The target is the HTH-type transcriptional regulator PuuR from Planctomycetaceae.

Target sequence: MTTIEEKFGKIVRQLREQQGHSQEGFASLAGVHRTYMSSIERGKVQVSIHVAQKLADALGMPLSKVFAQLEKLP

Starting nanobody, numbered sequentially along the chain: QVQLVESGGGLVQAGGSLRLSCAVSGRISDRYAIGWFRQAPGKEREFVAGILWSSGNSYVADSAKGRFTISRDNAKNSVYLQMDSLKPEDTALYYCAALERGGGARITSASVYDYWGQGTQVTVSS

The predicted pose of the binder on its target:
């Protein structure tokens, strides 16, 4: 039912919101376009390892920790 | 180990520009973010802009968006805050600060920053 893209987008959104960043400001930190950031968070795109790393860098977290959080989702 | 020294503050008329510099030295790595904060008398420190040391990607607070730009000079280990279209409400003591990022620390929160400069005064006259 829930795709890996949807889980990843949800975790990135939750972590971004916990950090107090707007979607636009976070996209700037990650070096991605705002509309692409929106698609990522909604689980509408398949994210490359390269883009996942840029998002983790913007979150200030190792990518492994981002995926650990994702794996805790139901 | 991280030392920060601000410079470039001064008195400027409303509508004018200033460029603040933050010289960064010591043990800095790709895991750091550098932030500019400001504090007017009787107010809390307010996030202005931040930049990731690794990528040079940045985030600017809404109050400064479109007027302020943060950038980094890799060769000089320096971070700059270009302030254009200055207003009297921008009057404050401006600090640069360093945050070693881990565990998802928020770059807009002054309380998470580990190292602070002494500050440089910016005064904008009407």
């Amino acid at each position: 039912m829930t795709t890996i893209e949807e889980k990843f987008g949800k975790i990135v959104r939750q972590l971004r919101e916990q950090q107090g960043h707007s979607q636009e400001g976070f996209a700037s930190l990650a070096g991605v376009h705002r509309t692409y950031m929106s698609s990522i968070e909604r689980g509408k795109v398949q994210v490359s390892i390269h883009v996942a790393q840029k998002l983790a860098d913007a979150l200030g977290m190792p990518l492994s920790k981002v995926f650990a959080q994702l794996e805790k989702l139901p | 180990q991280v030392q920060l020294v601000e410079s470039g503050g001064g008195l400027v008329q409303a509508g004018g520009s200033l460029r603040l510099s933050c010289a960064v030295s010591g043990r800095i790595s790709d895991r750091y973010a550098i932030g500019w904060f400001r504090q007017a008398p009787g107010k809390e420190r307010e996030f202005v802009a931040g930049i990731l040391w690794s990528s040079g990607n940045s985030y600017v607070a809404d109050s400064a968006k479109g007027r302020f730009t943060i950038s980094r000079d890799n060769a000089k280990n320096s971070v700059y805050l270009q302030m254009d279209s200055l207003k009297p409400e921008d009057t404050a003591l401006y600090y640069c600060a360093a945050l070693e990022r881990g565990g998802g620390a928020r770059i807009t929160s002054a309380s998470v920053y580990d190292y602070w400069g002494q500050g440089t005064q910016v005064t904008v006259s009407s």

All structures and binding outcomes here are computed predictions, and none comes from an assay.

## Trial 1: Positions 55 and 59

Ser55 to Lys with Tyr59 to His, both in CDR2, is predicted to impair binding relative to the template, the best design so far, which is kept. Ser55 only grazes the target's Leu29, while Tyr59 rests against His21, Gly25 and Leu29. The variant cannot be placed reliably. A smaller ring may cover that patch poorly, but either mutation could be responsible.

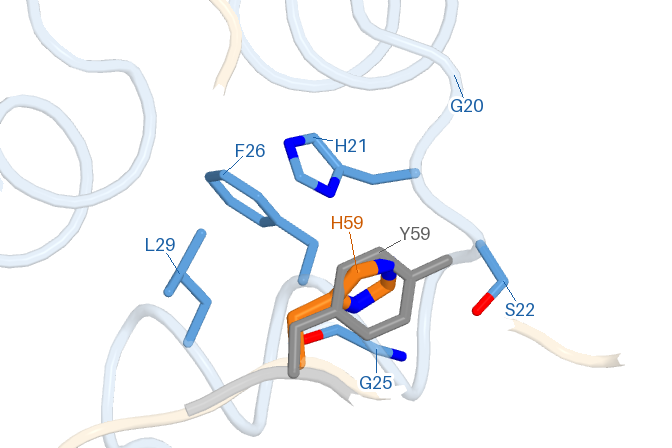
Tyr59 to His near the target's His21, Gly25 and Leu29, with the old side chain gray, the new one orange and target residues blue. Each close-up shows one of several predicted models, with close polar atoms joined by dashes; the text goes by what most predictions agree on, which may be fewer bonds.

## Trial 2: Position 112

Grafting Val112 to Thr onto the template leaves its predicted grip about the same. Neither side chain at this CDR3 position makes steady contact with the target, and the template keeps Val.

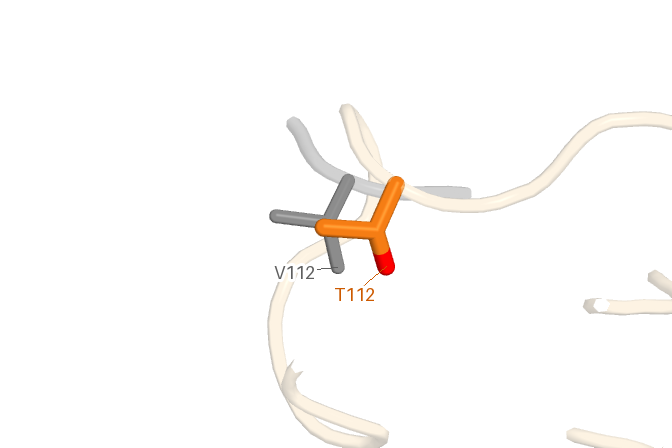
Val112 to Thr, with no target residue close enough to draw.

## Trial 3: Position 33

For the Ala33 to Leu variant, predicted affinity stays roughly level. Neither residue at this CDR1 position engages the target steadily, although the binder's Ile107 loses contact with the target's Leu29. The template keeps Ala.

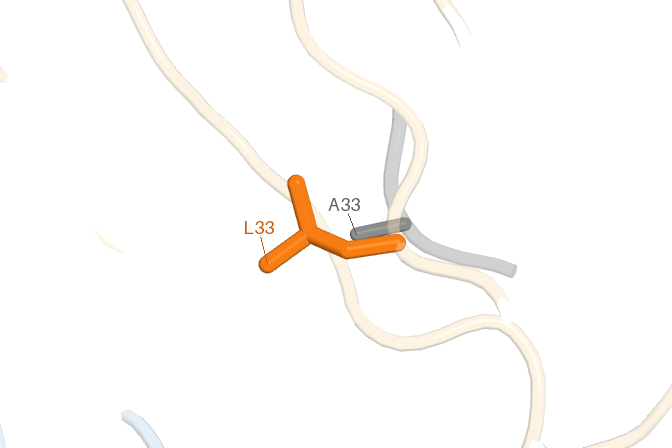
Ala33 to Leu, with no target residue near enough to show.

## Trial 4: Position 106

Arg106 to Thr, in CDR3, appears to impair binding in the model and is dropped. Arginine lies along the target's Gln19 and hydrogen-bonds to the backbone of Gln18 and Gln19, at a helix end. The variant has no dependable pose, so whether threonine replaces any of this is unclear.

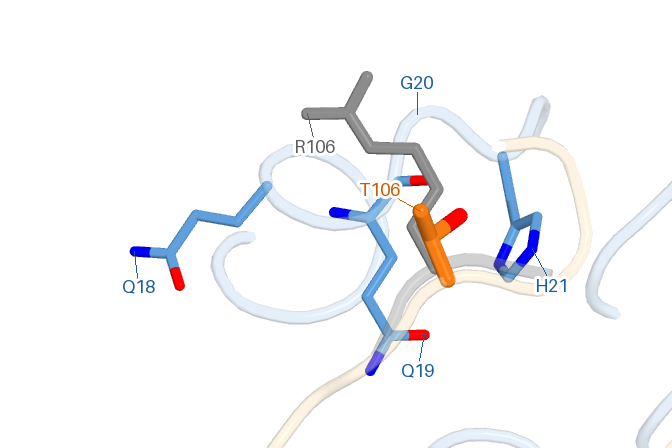
Arg106 to Thr, overlaid on the template's pose, near the target's Gln18 and Gln19.

## Trial 5: Positions 59 and 107

Grafting Tyr59 to Ala and Ile107 to Tyr onto the template loosens its predicted grip, so neither is kept. Both original residues touch the target's Leu29, and the variant's placement is uncertain. Removing one ring and adding another may spoil the fit around that leucine, though the effects cannot be separated.

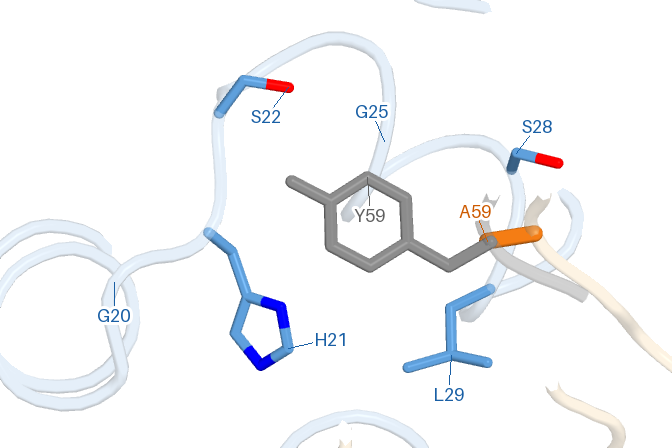
Tyr59 to Ala near the target's His21, Gly25 and Leu29.

## Trial 6: Position 58

For the Ser58 to Gln variant, predicted affinity falls, and the template keeps Ser. This CDR2 residue makes a backbone hydrogen bond to the target's Ser28. Glutamine yields no reliable pose; its longer side chain may hinder the close approach that bond needs.

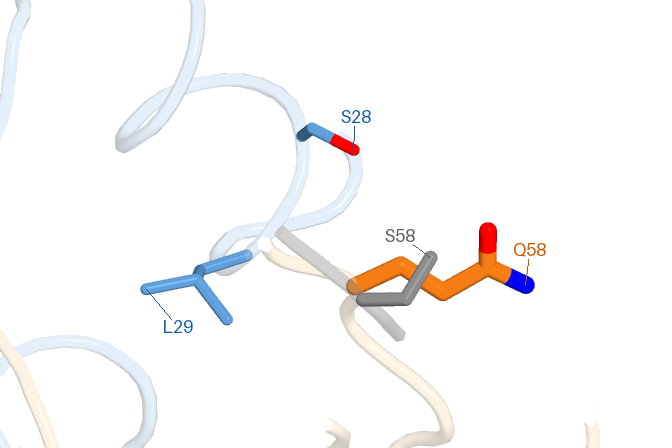
Ser58 to Gln, overlaid on the template's pose, beside the target's Ser28 and Leu29.

## Trial 7: Positions 104 and 105

Gly104 to Arg with Ala105 to Pro appears to impair modelled binding and is discarded. In CDR3, Gly104 makes a backbone hydrogen bond to the target's Gln19, and Ala105 brushes Gln19 and Leu59. The variant finds no convincing position. Losing glycine or adding proline restricts the backbone, and either could distort the loop.

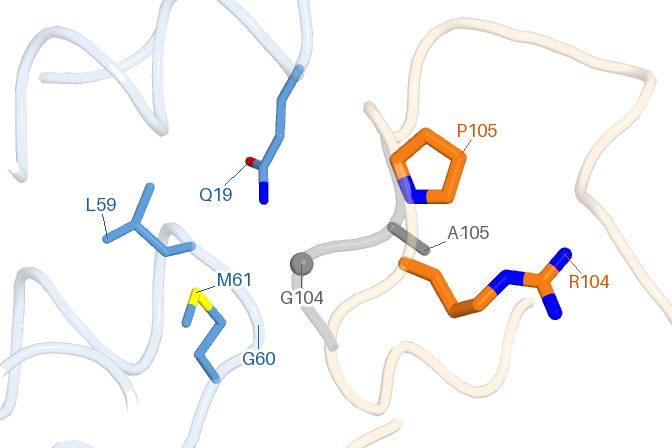
Gly104 to Arg and Ala105 to Pro near the target's Gln19, Leu59 and Gly60.

## Trial 8: Position 52

Grafting Leu52 to Asp onto the template loosens its predicted grip, so Leu stays. This CDR2 leucine makes a hydrophobic contact with the target's Leu29. The variant cannot be placed with confidence, plausibly because burying a charge against leucine is costly.

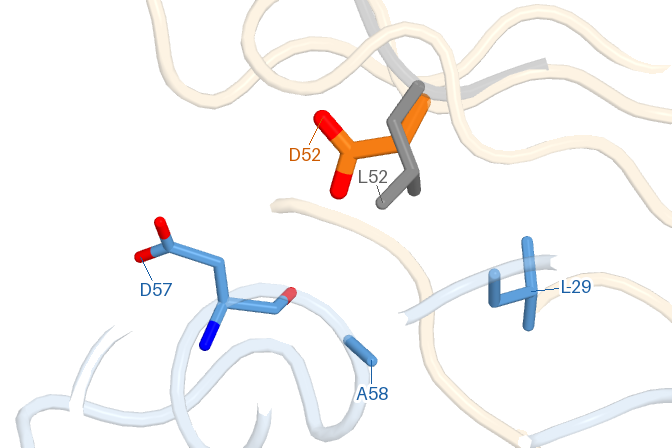
Leu52 to Asp, overlaid on the template's pose, near the target's Leu29, Asp57 and Ala58.

## Trial 9: Position 101

For the Arg101 to Tyr variant, predicted affinity falls, and Arg is retained. This CDR3 arginine touches the target's Gly60 and hydrogen-bonds to the backbone of Asp57, Ala58 and Leu59. Exposed carbonyls at a helix end suit a positively charged donor. Tyrosine probably cannot fill that role, and its pose is unresolved.

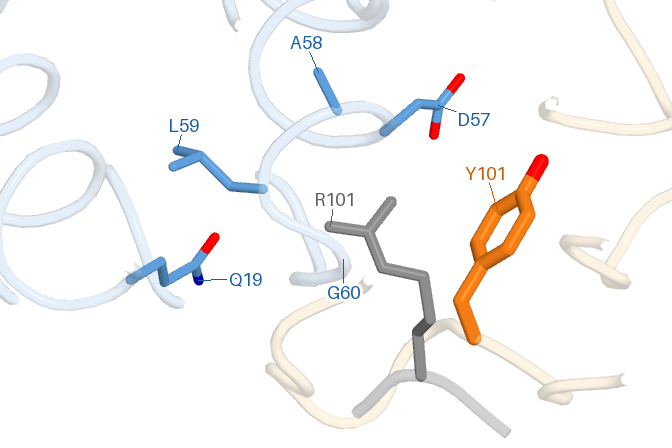
Arg101 to Tyr near the target's Asp57, Ala58, Leu59 and Gly60.

## Trial 10: Positions 33 and 106

Ala33 to Leu with Arg106 to Ser is predicted to improve binding, and this variant becomes the template. Leu33 grazes the target's Leu29. Ser106 gives up arginine's bond to Gln18 but still touches Gln19 and bonds to its backbone. The binder's Tyr59 gains a hydrogen bond to the backbone of Ser22, and Gly103 pairs backbone to backbone with the target's Gly60, while Ile107 leaves Leu29.

Leu33 alone made little difference, which points to serine or the combination. A small, unbranched side chain may let CDR3 settle better, but serine is not tested alone.

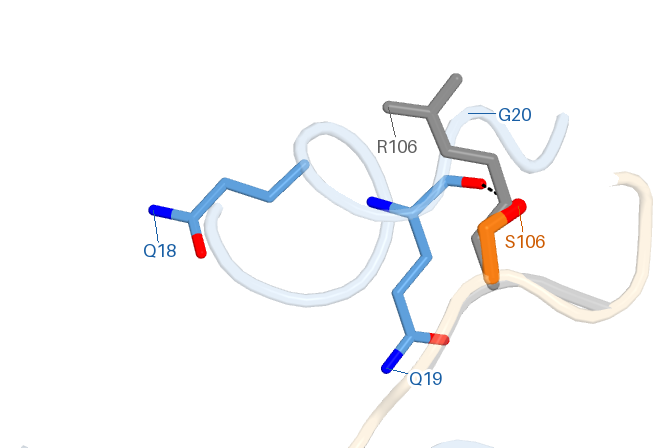
Arg106 to Ser beside the target's Gln18, Gln19 and Gly20.

## Trial 11: Positions 58 and 59

Grafting Ser58 to Ala and Tyr59 to Ser onto the template loosens its predicted grip, and both are dropped. Ala58 keeps the backbone bond to the target's Ser28 but loses the template's backbone pairing with Leu29. Ser59 touches Leu29 and bonds to the backbone of Gly25, but lacks tyrosine's reach to His21 and Ser22. Either loss could contribute.

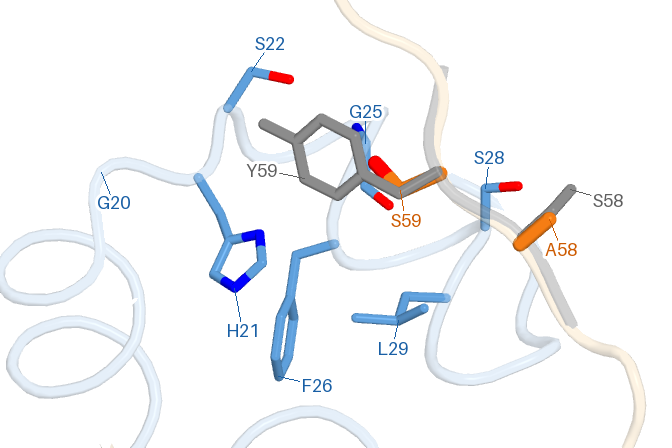
Ser58 to Ala and Tyr59 to Ser near the target's His21, Ser22, Gly25, Ser28 and Leu29.

## Trial 12: Position 104

For the Gly104 to Gln variant, predicted affinity falls, so Gly stays. The template's glycine bonds through its backbone to the target's Gln19 and Gly60, whereas glutamine only skims Gln19. The binder's Gly102 also loses its bond to Gly60, and Tyr59 lets go of Ser22 and Leu29. The loop probably needs glycine's small size or backbone freedom here.

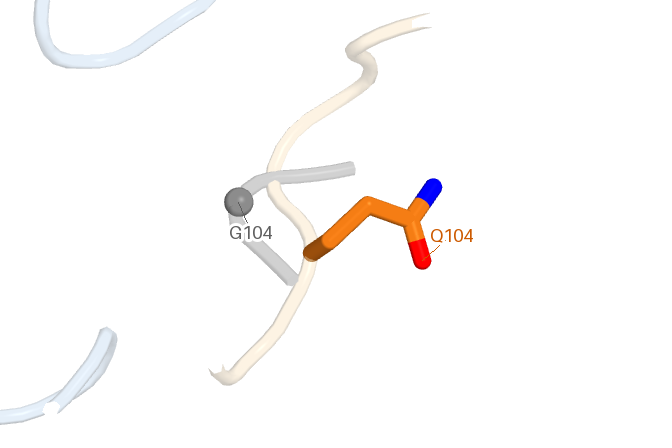
Gly104 to Gln, with the template overlaid on the variant's pose and no target residue close enough to draw.

## Trial 13: Position 106

Ser106 to His appears to impair modelled binding severely and is rejected. Histidine touches the target's Gln18 and Gln19 and bonds to both backbones, where serine engages only Gln19. However, the binder's Tyr59 loses its bond to Ser22. The rigid ring may shift the binder, though the contacts do not explain so large a drop.

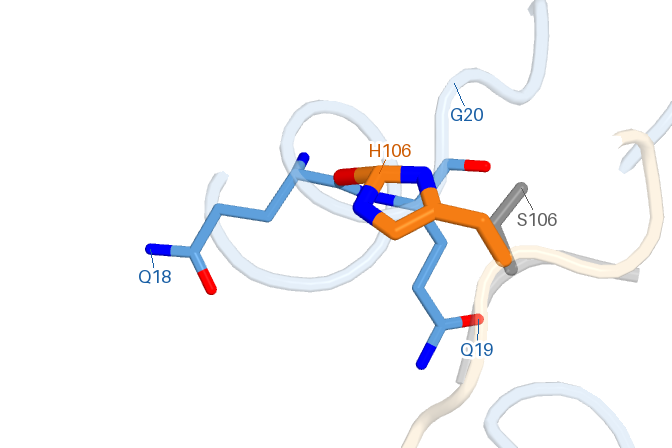
Ser106 to His beside the target's Gln18, Gln19 and Gly20.

## Trial 14: Positions 59 and 103

Grafting Tyr59 to Arg and Gly103 to Ile onto the template greatly loosens its predicted grip, and neither is kept. The pair removes the ring spanning the target's His21, Gly25 and Leu29, and adds bulk where CDR3 bonds to Gly60. No trustworthy pose emerges, and neither mutation can be singled out.

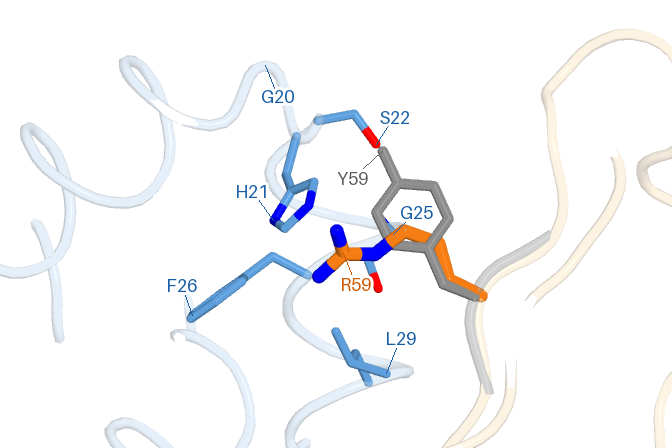
Tyr59 to Arg, overlaid on the template's pose, near the target's His21, Ser22, Gly25 and Leu29.

## Trial 15: Position 112

For the Val112 to Thr variant, predicted affinity rises, making it the new template. Position 112 still has no steady target contact, but the binder's Ile107 gains a backbone hydrogen bond to the target's His21. The effect is presumably indirect, through the shape of CDR3. Since this mutation was neutral in trial 2, it seems to depend on Leu33, Ser106 or both.

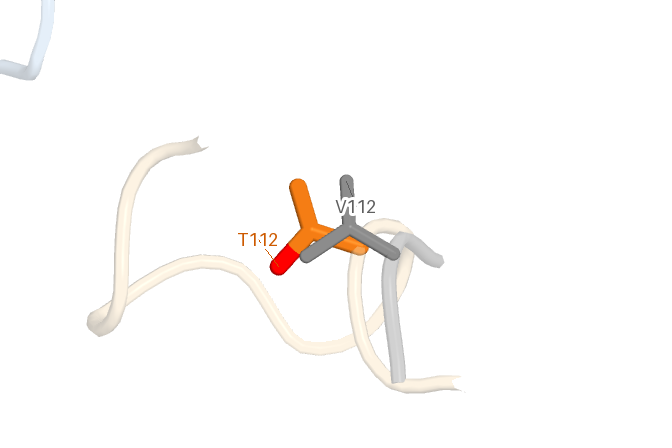
Val112 to Thr, with no target residue within drawing range.

## Trial 16: Positions 33 and 106

Leu33 to Phe with Ser106 to Val is predicted to impair binding sharply, so the template stands. Phe33 meets the target's Leu29 more fully, while Val106 still touches Gln19 but has no hydroxyl to bond to its backbone. The binder's Tyr59 loses Ser22 and Leu29, and Ile107 loses its bond to His21. Either the larger ring or the valine could unsettle the interface.

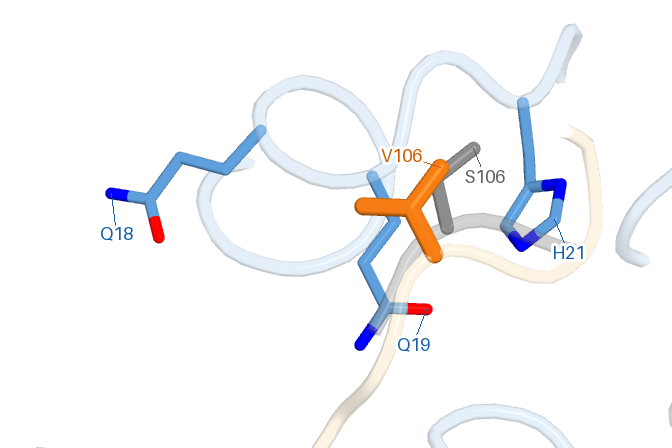
Ser106 to Val near the target's Gln18, Gln19 and His21.

## Trial 17: Positions 58 and 103

Grafting Ser58 to Lys and Gly103 to Ala onto the template greatly loosens its predicted grip, and both are discarded. In this template, Ser58 bonds through its backbone to the target's Ser28 and Leu29, while Gly103 only brushes Gly60. The variant's placement is unreliable. Crowding by lysine would fit the glutamine result in trial 6, but alanine may contribute.

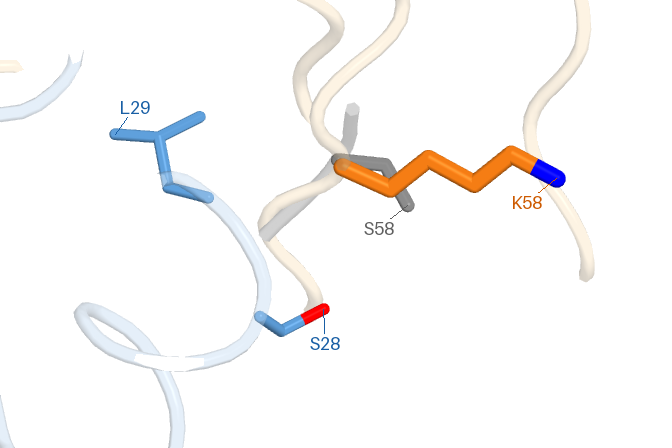
Ser58 to Lys, overlaid on the template's pose, beside the target's Ser28 and Leu29.

## Trial 18: Position 103

For the Gly103 to Thr variant, predicted affinity rises, and the mutation is kept. Glycine's glancing contact with the target's Gly60 becomes a hydrogen bond between the two backbones. Threonine may steady this glycine-rich loop in a suitable shape. The earlier Ile and Ala variants carried other mutations, so they do not show that threonine is unique.

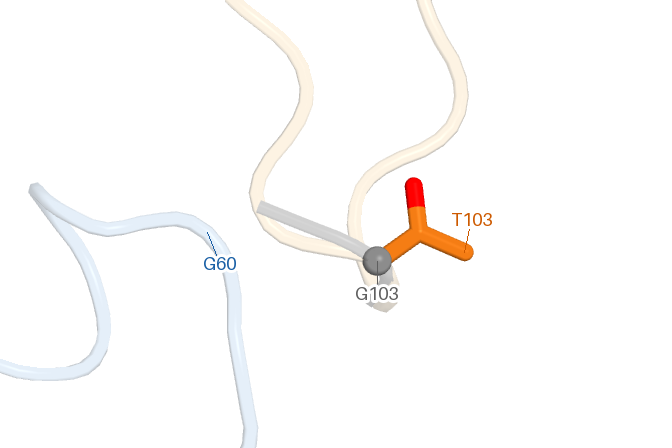
Gly103 to Thr beside the target's Gly60.

## What the predictions favor

The best design carries Ala33 to Leu, Gly103 to Thr, Arg106 to Ser and Val112 to Thr. It is predicted to bind far better than the starting nanobody, with a confidently modelled interface.

Final sequence: QVQLVESGGGLVQAGGSLRLSCAVSGRISDRYLIGWFRQAPGKEREFVAGILWSSGNSYVADSAKGRFTISRDNAKNSVYLQMDSLKPEDTALYYCAALERGTGASITSASTYDYWGQGTQVTVSS

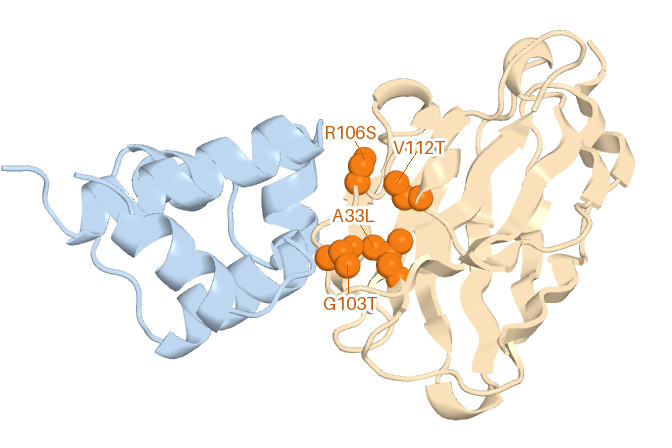
The whole final complex, with the target pale blue, the binder pale orange and side chains that differ from the start as orange spheres.

On the target's helix around Leu29, the predictions favor hydrophobic cover and close backbone contact from CDR2. The binder's Leu52, Asn57 and Tyr59 surround that leucine, with the tyrosine also reaching His21, Gly25 and Ser22. Every variant replacing Tyr59 fares worse, though always alongside another mutation. Small Ser58 bonds to Ser28 and Leu29. Framework Lys65 forms a salt bridge with the target's Glu24, but is untested.

At the helix ends near the target's Gln19 and Gly60, the predictions favor hydrogen bonds from CDR3, mostly to exposed backbone. The binder's Arg101 bonds to Ala58, while Gly102, Thr103 and Gly104 pair with Gly60. Gly104 and Ser106 hold Gln19, and Ile107 engages His21. Thr112 seems to help indirectly, and only in the later background.

The predictions argue against a negative charge at binder position 52, long side chains at 58, tyrosine at 101 and replacing glycine at 104. At 106, serine is preferred, while variants carrying histidine or the branched threonine and valine lose ground. Extra local contact is not favored when it comes with the loss of hydrogen bonds elsewhere in the interface.